Designing a minibinder for the chaperone YscW

The target is the type III secretion system chaperone YscW from the Vibrio harveyi group.

Target sequence: MLYGWVAFDEYIAPVSTSVDIDVCQVTTERCITVAKQTYQGVQLPVQYSFVIAPIQAGKGEMKIRAVLRSQGEIRASKEEGYIFTQGRVHKDLKLEAYNNN

Starting binder: GLPPSNYVKAEYFAKDEAEAENLAKYYKAVLPKDFPFKYDPDKKTLTFTLSKEDQDILVKAAEQ

Predicted starting complex, target first:
Amino acid sequence: MLYGWVAFDEYIAPVSTSVDIDVCQVTTERCITVAKQTYQGVQLPVQYSFVIAPIQAGKGEMKIRAVLRSQGEIRASKEEGYIFTQGRVHKDLKLEAYNNN
Amino acid sequence: GLPPSNYVKAEYFAKDEAEAENLAKYYKAVLPKDFPFKYDPDKKTLTFTLSKEDQDILVKAAEQ
């Protein structure tokens, strides 16, 4: 089980927000998405959880990636690696502002 | 009515229906027995929607 909070230091009104969280298996040249969850109309911080099966973990090197959008535009994101276990992995993601200018 | 404004849409990659069923077993053990799952063999995705209450249950199960 991979779980934790996704947080952002700036206030974003929840009415038009989405948070996309995906978990991917790291391979030689890319990270292959094995699960994703979309949180609609949420206020941060938001709790998340994923159940990841051993077969989805490959050699066990994984990433979790979160993207906050408001009105369809990316406002913040975070990517962190973790090592797969069959137990619990606690990961809090503090999003970093996406500077589009 | 309309679905709640704050819900979780989940999509898991599963190469076939057997793998999708294995992924769903954890959720079925923790959530109500009639919880709906959908598998699309063309997109190879297992999809379902979680309410805020369902998410709270899953997180508490992870913290035990």
């Amino acid at each position: 089980m991979l779980y934790g909070w996704v947080a952002f230091d700036e206030y974003i009104a929840p009415v038009s927000t989405s948070v996309d969280i995906d978990v991917c298996q790291v391979t030689t040249e890319r990270c292959i998405t094995v699960a994703k969850q979309t949180y609609q109309g949420v206020q941060l911080p938001v709790q998340y959880s994923f159940v990841i099966a051993p077969i989805q973990a490959g050699k066990g090197e994984m990433k979790i990636r979160a993207v906050l959008r408001s009105q369809g535009e990316i406002r913040a994101s975070k990517e962190e690696g973790y090592i797969f276990t069959q137990g619990r992995v606690h990961k809090d993601l503090k999003l970093e502002a996406y500077n589009n200018n | 009515g309309l679905p709640p404004s704050n819900y979780v849409k989940a999509e898991y990659f599963a190469k076939d229906e057997a793998e999708a069923e294995n992924l769903a077993k954890y959720y079925k053990a923790v959530l109500p027995k009639d919880f709906p799952f959908k598998y699309d063999p063309d997109k190879k995705t297992l999809t379902f929607t979680l309410s805020k209450e369902d998410q709270d249950i899953l997180v508490k199960a992870a913290e035990q």

All structures here are computer models, and every binding outcome is a prediction drawn from them rather than a measurement.

Trial 1. Are the binder substitutions Val59 to Ala and Ala61 to Ser worth keeping? Prediction: No, binding declines. In the binder's second helix, Val59 rests against the target's Gln47, while Ala61 only grazes target Arg88. The variant cannot be placed reliably on the target, so lost valine packing is only a possible explanation.

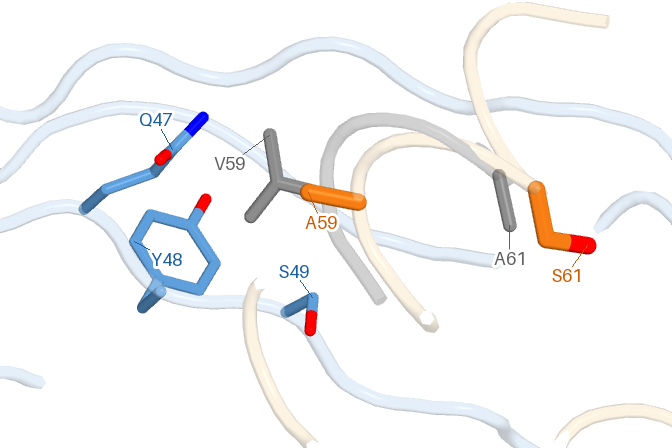
Val59 to Ala and Ala61 to Ser near target Gln47, Tyr48 and Ser49, with old side chains gray, new ones orange and target residues blue. Only one of the repeated predictions is pictured each time, with dashes for its possible hydrogen bonds; the description keeps to bonds found in a majority of the models.

Trial 2. Is a variant with Tyr12 to Phe, Leu23 to Trp and Ala62 to Gln a downgrade? Prediction: Yes, a downgrade. Tyr12, on the binder's first strand, hydrogen-bonds to the backbone of target Val51, and phenylalanine lacks its hydroxyl. The other substitutions enlarge helix residues, including an alanine nestled against target Met1 and Tyr3. With no dependable model of the complex, the cause stays open.

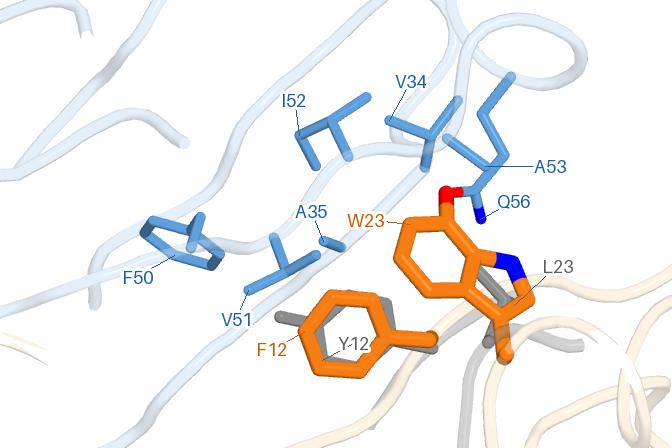
Tyr12 to Phe and Leu23 to Trp near target Ala35, Val51 and Gln56.

Trial 3. Which binds more strongly, the working design or one with Ser5 to Lys, Ala10 to Ser and Phe13 to Leu? Prediction: Neither; they look equivalent. On the first strand, Ser10 gains a hydrogen bond to target Gln37. Leu13 keeps its backbone pairing with target Val34 but loses the bond to target Gln56. Lys5, in the opening loop, makes only glancing contact.

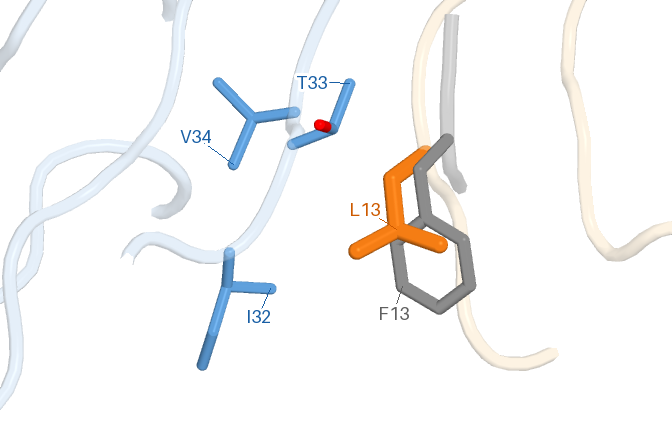
Phe13 to Leu beside target Ile32, Thr33 and Val34.

Trial 4. Briefly, what do Ala10 to Thr, Glu19 to Ala and Tyr26 to Trp do for binding? Prediction: No real effect. Thr10 touches and hydrogen-bonds to target Gln37. In the first helix, Trp26 keeps target Val51 but loses target Met1, and Ala19 gives up faint contacts. Gains and losses may cancel.

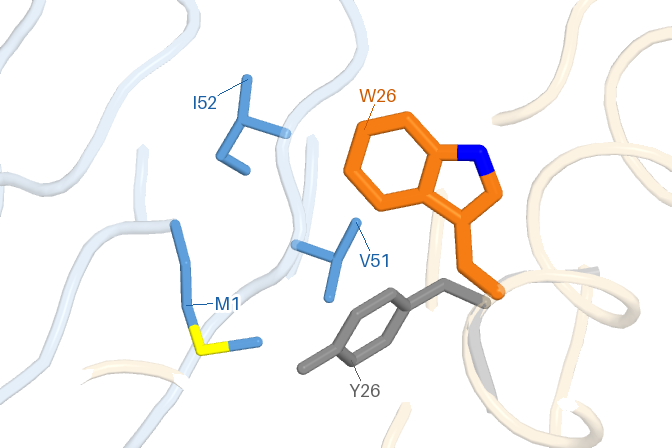
Tyr26 to Trp near target Met1, Val51 and Ile52.

Trial 5. Would Ala10 to Thr, Leu23 to Ile and Asp56 to Gln bind better or worse? Prediction: Better, and this becomes the working design. Threonine suits a strand, and Thr10 again adds packing and a hydrogen bond at target Gln37. The helix residues Ile23 and Gln56 only brush the target. Thr10 is the visible gain, though it also appeared in the neutral trial 4.

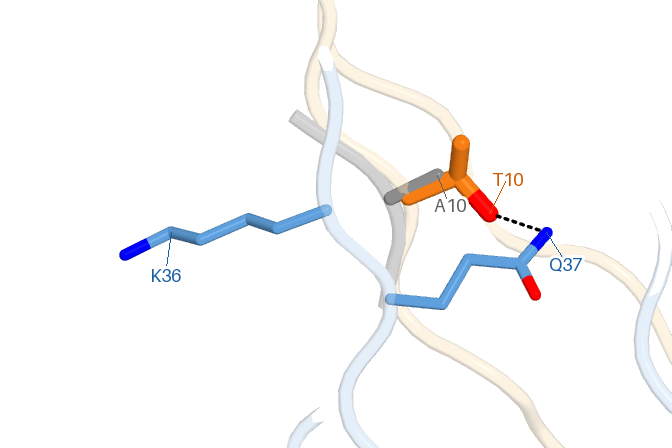
Ala10 to Thr beside target Lys36 and Gln37.

Trial 6. Would Ser5 to Arg and Glu19 to Ala be worth adopting? Prediction: Not especially; binding barely changes. Ser5 pairs backbones with target Gly41, and Arg5 still bonds to that glycine while lying against it. Ala19 drops a faint contact with target Ile55.

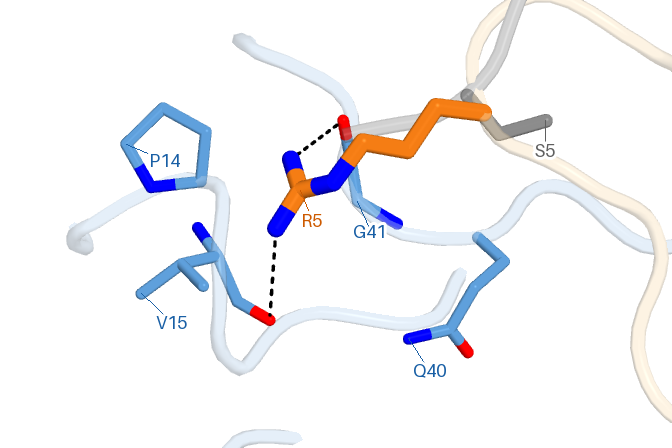
Ser5 to Arg near target Val15, Gln40 and Gly41.

Trial 7. Should Leu2 to Ala with Pro3 to Asn count as a downgrade? Prediction: No, essentially a lateral move. In the working design's opening loop, Leu2 merely skims target Val15 and Pro3 has no steady partner. Neither replacement finds one, so little appears to be at stake.

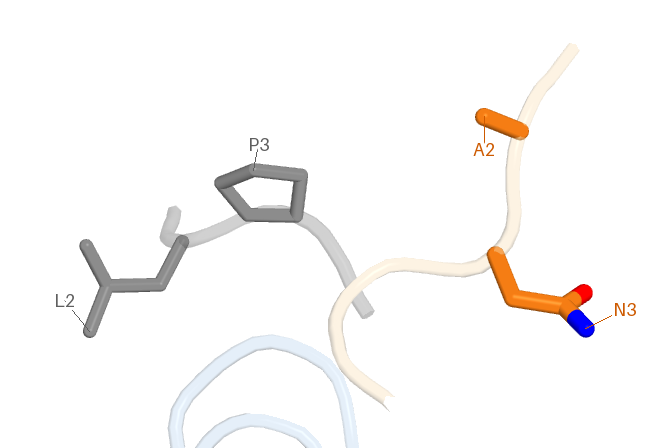
Leu2 to Ala and Pro3 to Asn, with the old binder overlaid on the new pose and no target residue close enough to draw.

Trial 8. How does a variant with Tyr7 to Glu, Tyr27 to Glu and Leu58 to Tyr rank against the working design? Prediction: They look equivalent. Glu7 loses a light strand contact, while Glu27 in the first helix still meets target Val51. Tyr58 in the second helix settles against target Met1, perhaps offsetting the lost backbone pairing between binder Lys9 and target Thr38.

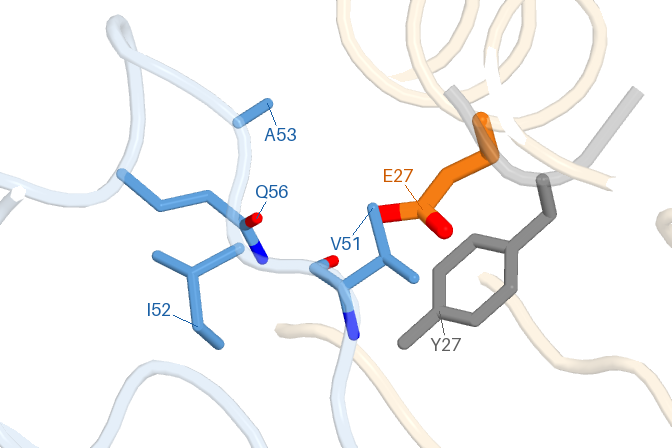
Tyr27 to Glu near target Val51 and Ala53, with the old binder overlaid on the new pose.

Trial 9. In short, how do Lys52 to Arg and Leu58 to Met affect binding? Prediction: They improve it, and both carry forward. In the second helix, Lys52 only grazes target Val42, whereas Arg52 lies against target Tyr39, an aromatic ring that can suit arginine's flat, charged tip. Flexible Met58 adds a light touch on target Val51. Either could contribute.

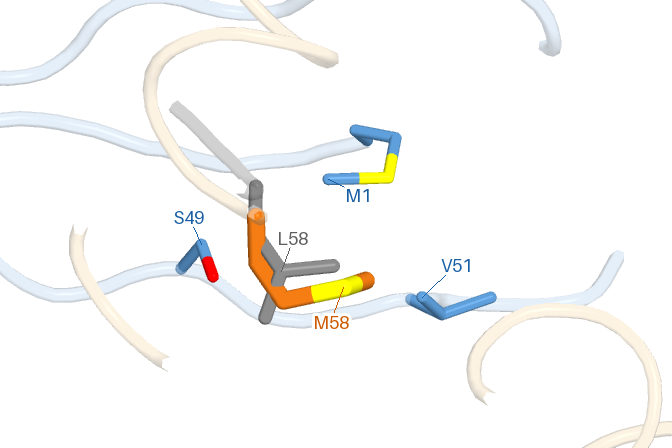
Leu58 to Met near target Met1, Ser49 and Val51.

Trial 10. Would Ser5 to Arg with Phe13 to Tyr bind better or worse? Prediction: Better, so both join the working design. Arg5 trades serine's backbone pairing with target Gln40 and Gly41 for packing and a hydrogen bond at target Val15. Binder Leu2 and Pro3 now rest on the target too. Tyr13 stays paired with target Val34 and adds a backbone bond to target Gln56. Arg5 sat differently in the neutral trial 6, so its value may depend on context.

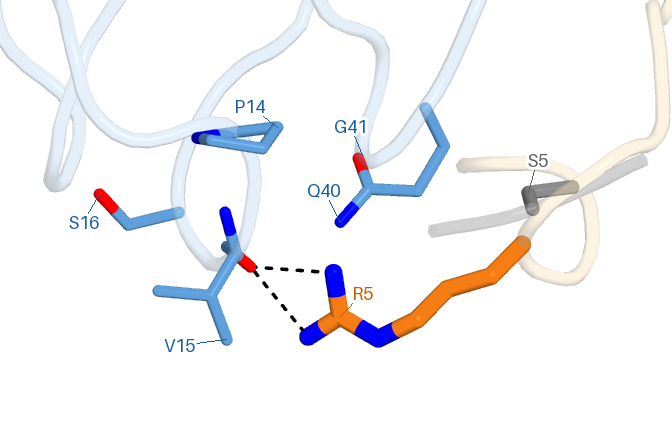
Ser5 to Arg near target Val15, Gln40 and Gly41.

Trial 11. Are Asn6 to Phe, Glu19 to Arg and Gln56 to Met worth keeping? Prediction: No, binding declines. On the first strand, Phe6 reaches target Tyr39 and Val42, while Arg19 bonds to the backbone of target Ile55. However, Met56 cannot keep glutamine's hydrogen bond to target Gln47, the binder shifts, and its opening loop rearranges. These changes may outweigh the new contacts.

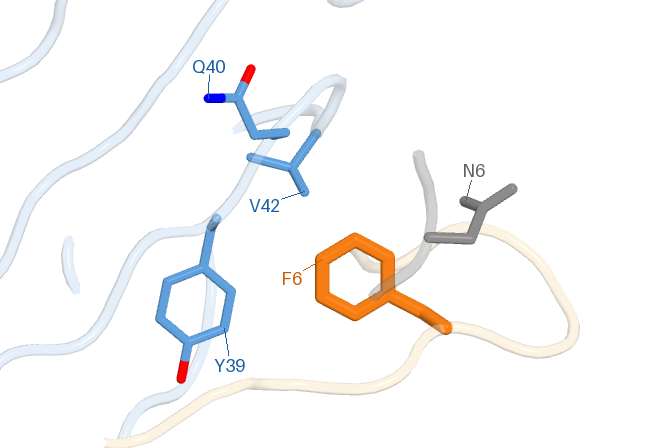
Asn6 to Phe near target Tyr39, Gln40 and Val42.

Trial 12. Is the combination of Glu11 to Thr, Glu19 to Phe and Arg52 to Asp a downgrade? Prediction: Yes, a downgrade. Thr11 preserves strand pairing with target Lys36, and Phe19 gains packing around target Ile55. But short, acidic Asp52 loses arginine's contact with target Val42, now its partner in the working design. That and lost packing by binder Leu2 and Pro3 may explain the drop.

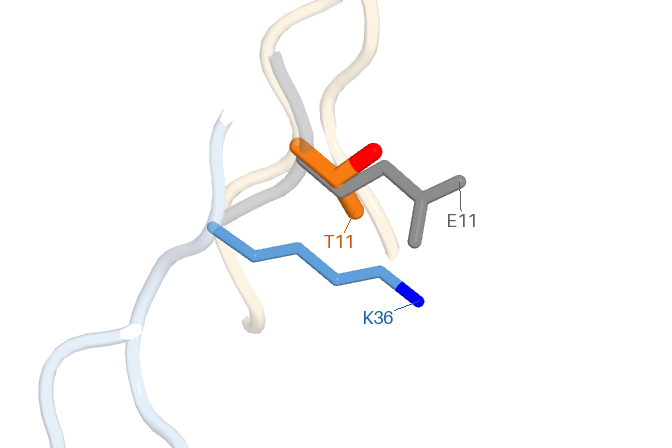
Glu11 to Thr beside target Lys36.

Trial 13. Which binds more strongly, the working design or one with Lys9 to His, Tyr26 to Trp and Tyr27 to Val? Prediction: The working design, by a wide margin. His9 keeps its backbone pairing and Val27 still meets target Val51. Trp26 leaves target Met1 and Val51 for Ala53, Pro54 and Gln86, and hydrogen bonds to target Gln47 and Gln56 disappear. Trp26 was tolerated in trial 4, so the combination may matter.

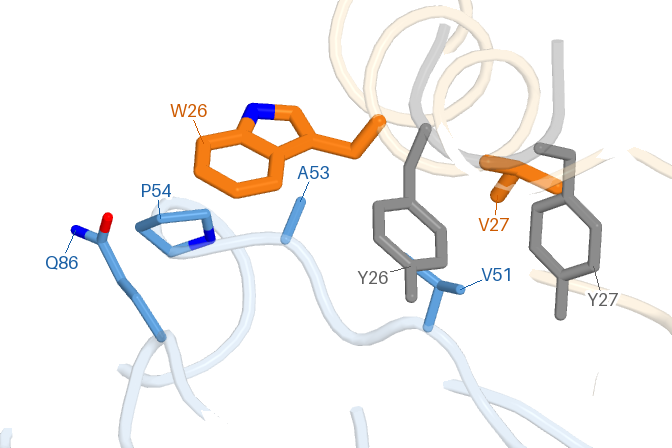
Tyr26 to Trp and Tyr27 to Val near target Val51, Ala53, Pro54 and Gln86, with the old binder overlaid on the new pose.

Trial 14. Briefly, what do Arg5 to Ser, Tyr26 to Trp and Arg52 to Lys do for binding? Prediction: They impair it. Ser5 leaves target Val15 for Gln40, Trp26 loses target Met1, and Lys52 hardly reaches target Val42. Binder Leu2 and Pro3 also lose their packing. Any of these could contribute.

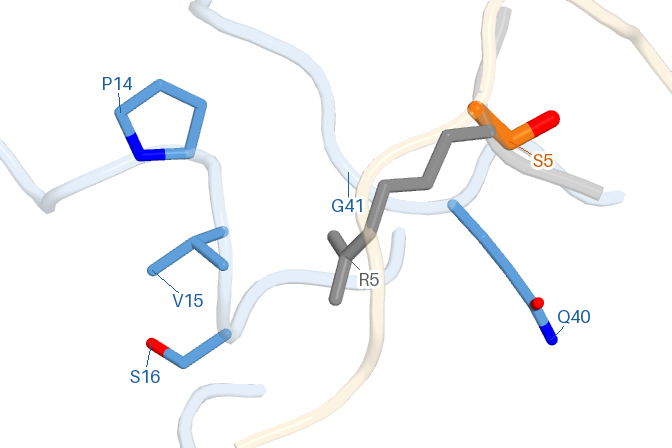
Arg5 to Ser near target Val15, Gln40 and Gly41.

Trial 15. Would Gln55 to Thr with Ala62 to His bind better or worse? Prediction: Much worse. Gln55, in the second helix, hydrogen-bonds to target Gln37 and Tyr39, while the shorter threonine only rests against target Gln47 and Tyr48. His62 loses alanine's contact with target Tyr3, and binder Tyr26 loses target Met1, suggesting that extra bulk disturbs the fit.

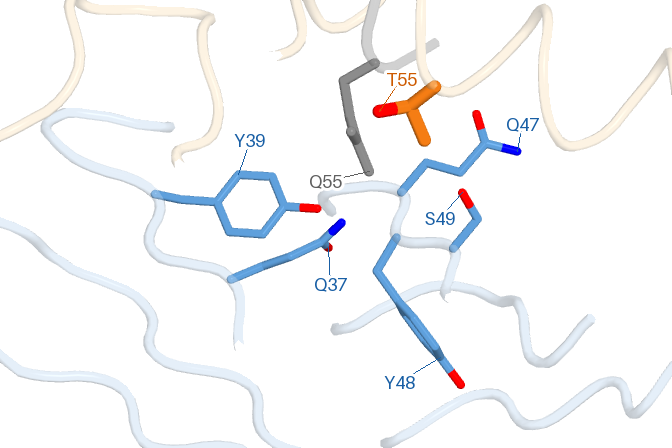
Gln55 to Thr among target Gln37, Tyr39, Gln47 and Tyr48.

Trial 16. Would Arg52 to Phe and Ala62 to Trp be worth adopting? Prediction: No, binding declines sharply. Phe52 keeps target Val42 and adds Tyr39, though it lacks arginine's charge. Trp62 repeats histidine's pattern, losing target Tyr3 while binder Tyr26 loses target Met1. Position 62 seems to need a small side chain, although it never changes alone.

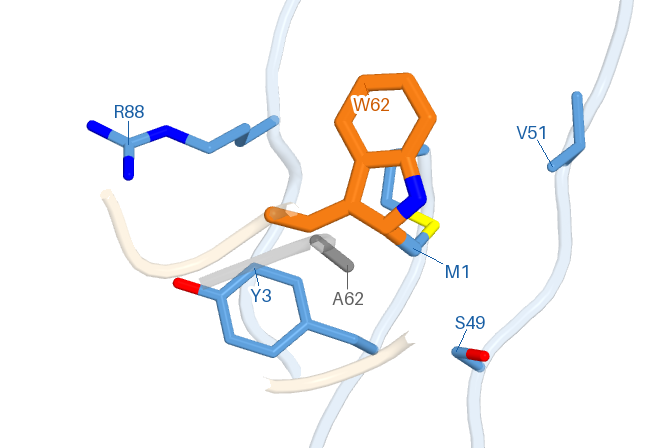
Ala62 to Trp near target Met1, Tyr3 and Arg88.

Trial 17. Is a variant with Pro32 to Lys, Lys44 to Arg and Glu63 to Gln a downgrade? Prediction: No, an upgrade, and it becomes the working design. Lys32 in a loop and Arg44 in the third strand have no steady target partners. Gln63, ending the second helix, keeps target Tyr3 but loses a hydrogen bond to target Gln47. Elsewhere, binder Tyr12 gains target Phe50, binder Lys15 gains target Ile55, and binder Gln55 switches its hydrogen bonding to target Ser49. The substituted residues' own contacts do not explain the gain.

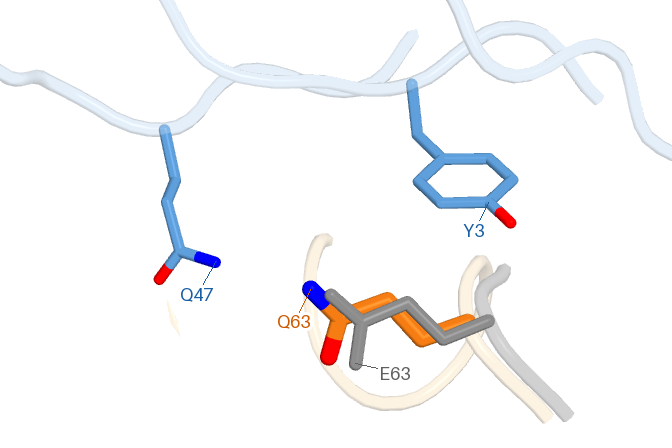
Glu63 to Gln near target Tyr3 and Gln47.

Trial 18. How does a variant with Arg5 to Ser, Arg52 to Lys and Met58 to Leu rank against the working design? Prediction: The working design binds far more strongly. Ser5 lets go of target Val15, Lys52 only brushes target Val42, and Leu58, like methionine, makes light contact. Binder Thr10 also loses its bond to target Gln37. Together with trial 14, this suggests that at least one of the arginines matters.

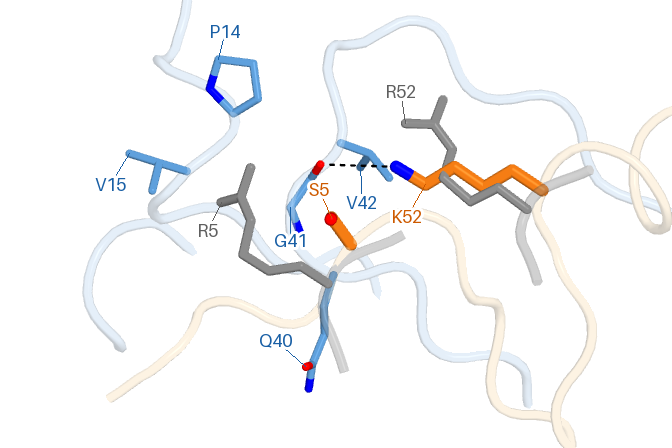
Arg5 to Ser and Arg52 to Lys near target Val15, Gln40, Gly41 and Val42.

The best design comes from trial 17 and carries the substitutions from trials 5, 9 and 10 as well. It is predicted to bind far better than the start, with a confidently modeled interface.

Final binder: GLPPRNYVKTEYYAKDEAEAENIAKYYKAVLKKDFPFKYDPDKRTLTFTLSREDQQIMVKAAQQ

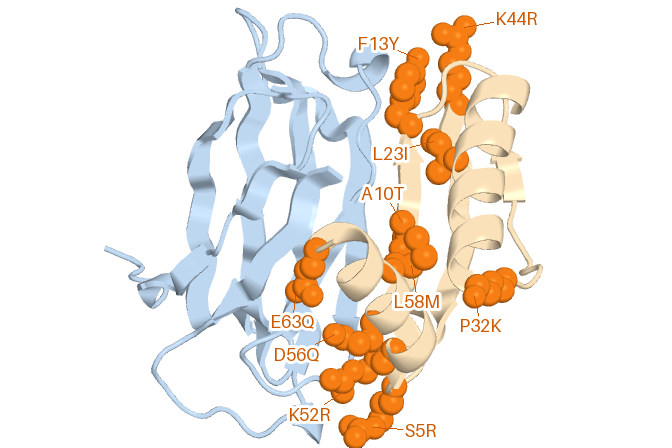
The final complex, with the target pale blue, the binder pale orange and side chains that differ from the start as orange spheres.

The predictions favor a binder whose first strand pairs with the target's backbone at Val34, Lys36, Thr38 and Gln40. Along that strand, they favor threonine at 10 to hydrogen-bond with target Gln37, and tyrosines at 12 and 13 against target Val51 and Val34. Long arginines at binder positions 5 and 52 reach target Val15 and Val42.

On the helices, the favored binder has Tyr26 against target Met1 and Val51, polar glutamines at 55 and 56 for target Ser49 and Gln47, Val59 for close packing, and a small Ala62 against target Met1 and Tyr3. The models argue against enlarging position 62, shortening 55 or 59, or replacing the arginines, and added aromatic packing at 6, 19 or 52 brings no predicted gain in the variants tried. Because substitutions always come in groups, each preference remains an inference.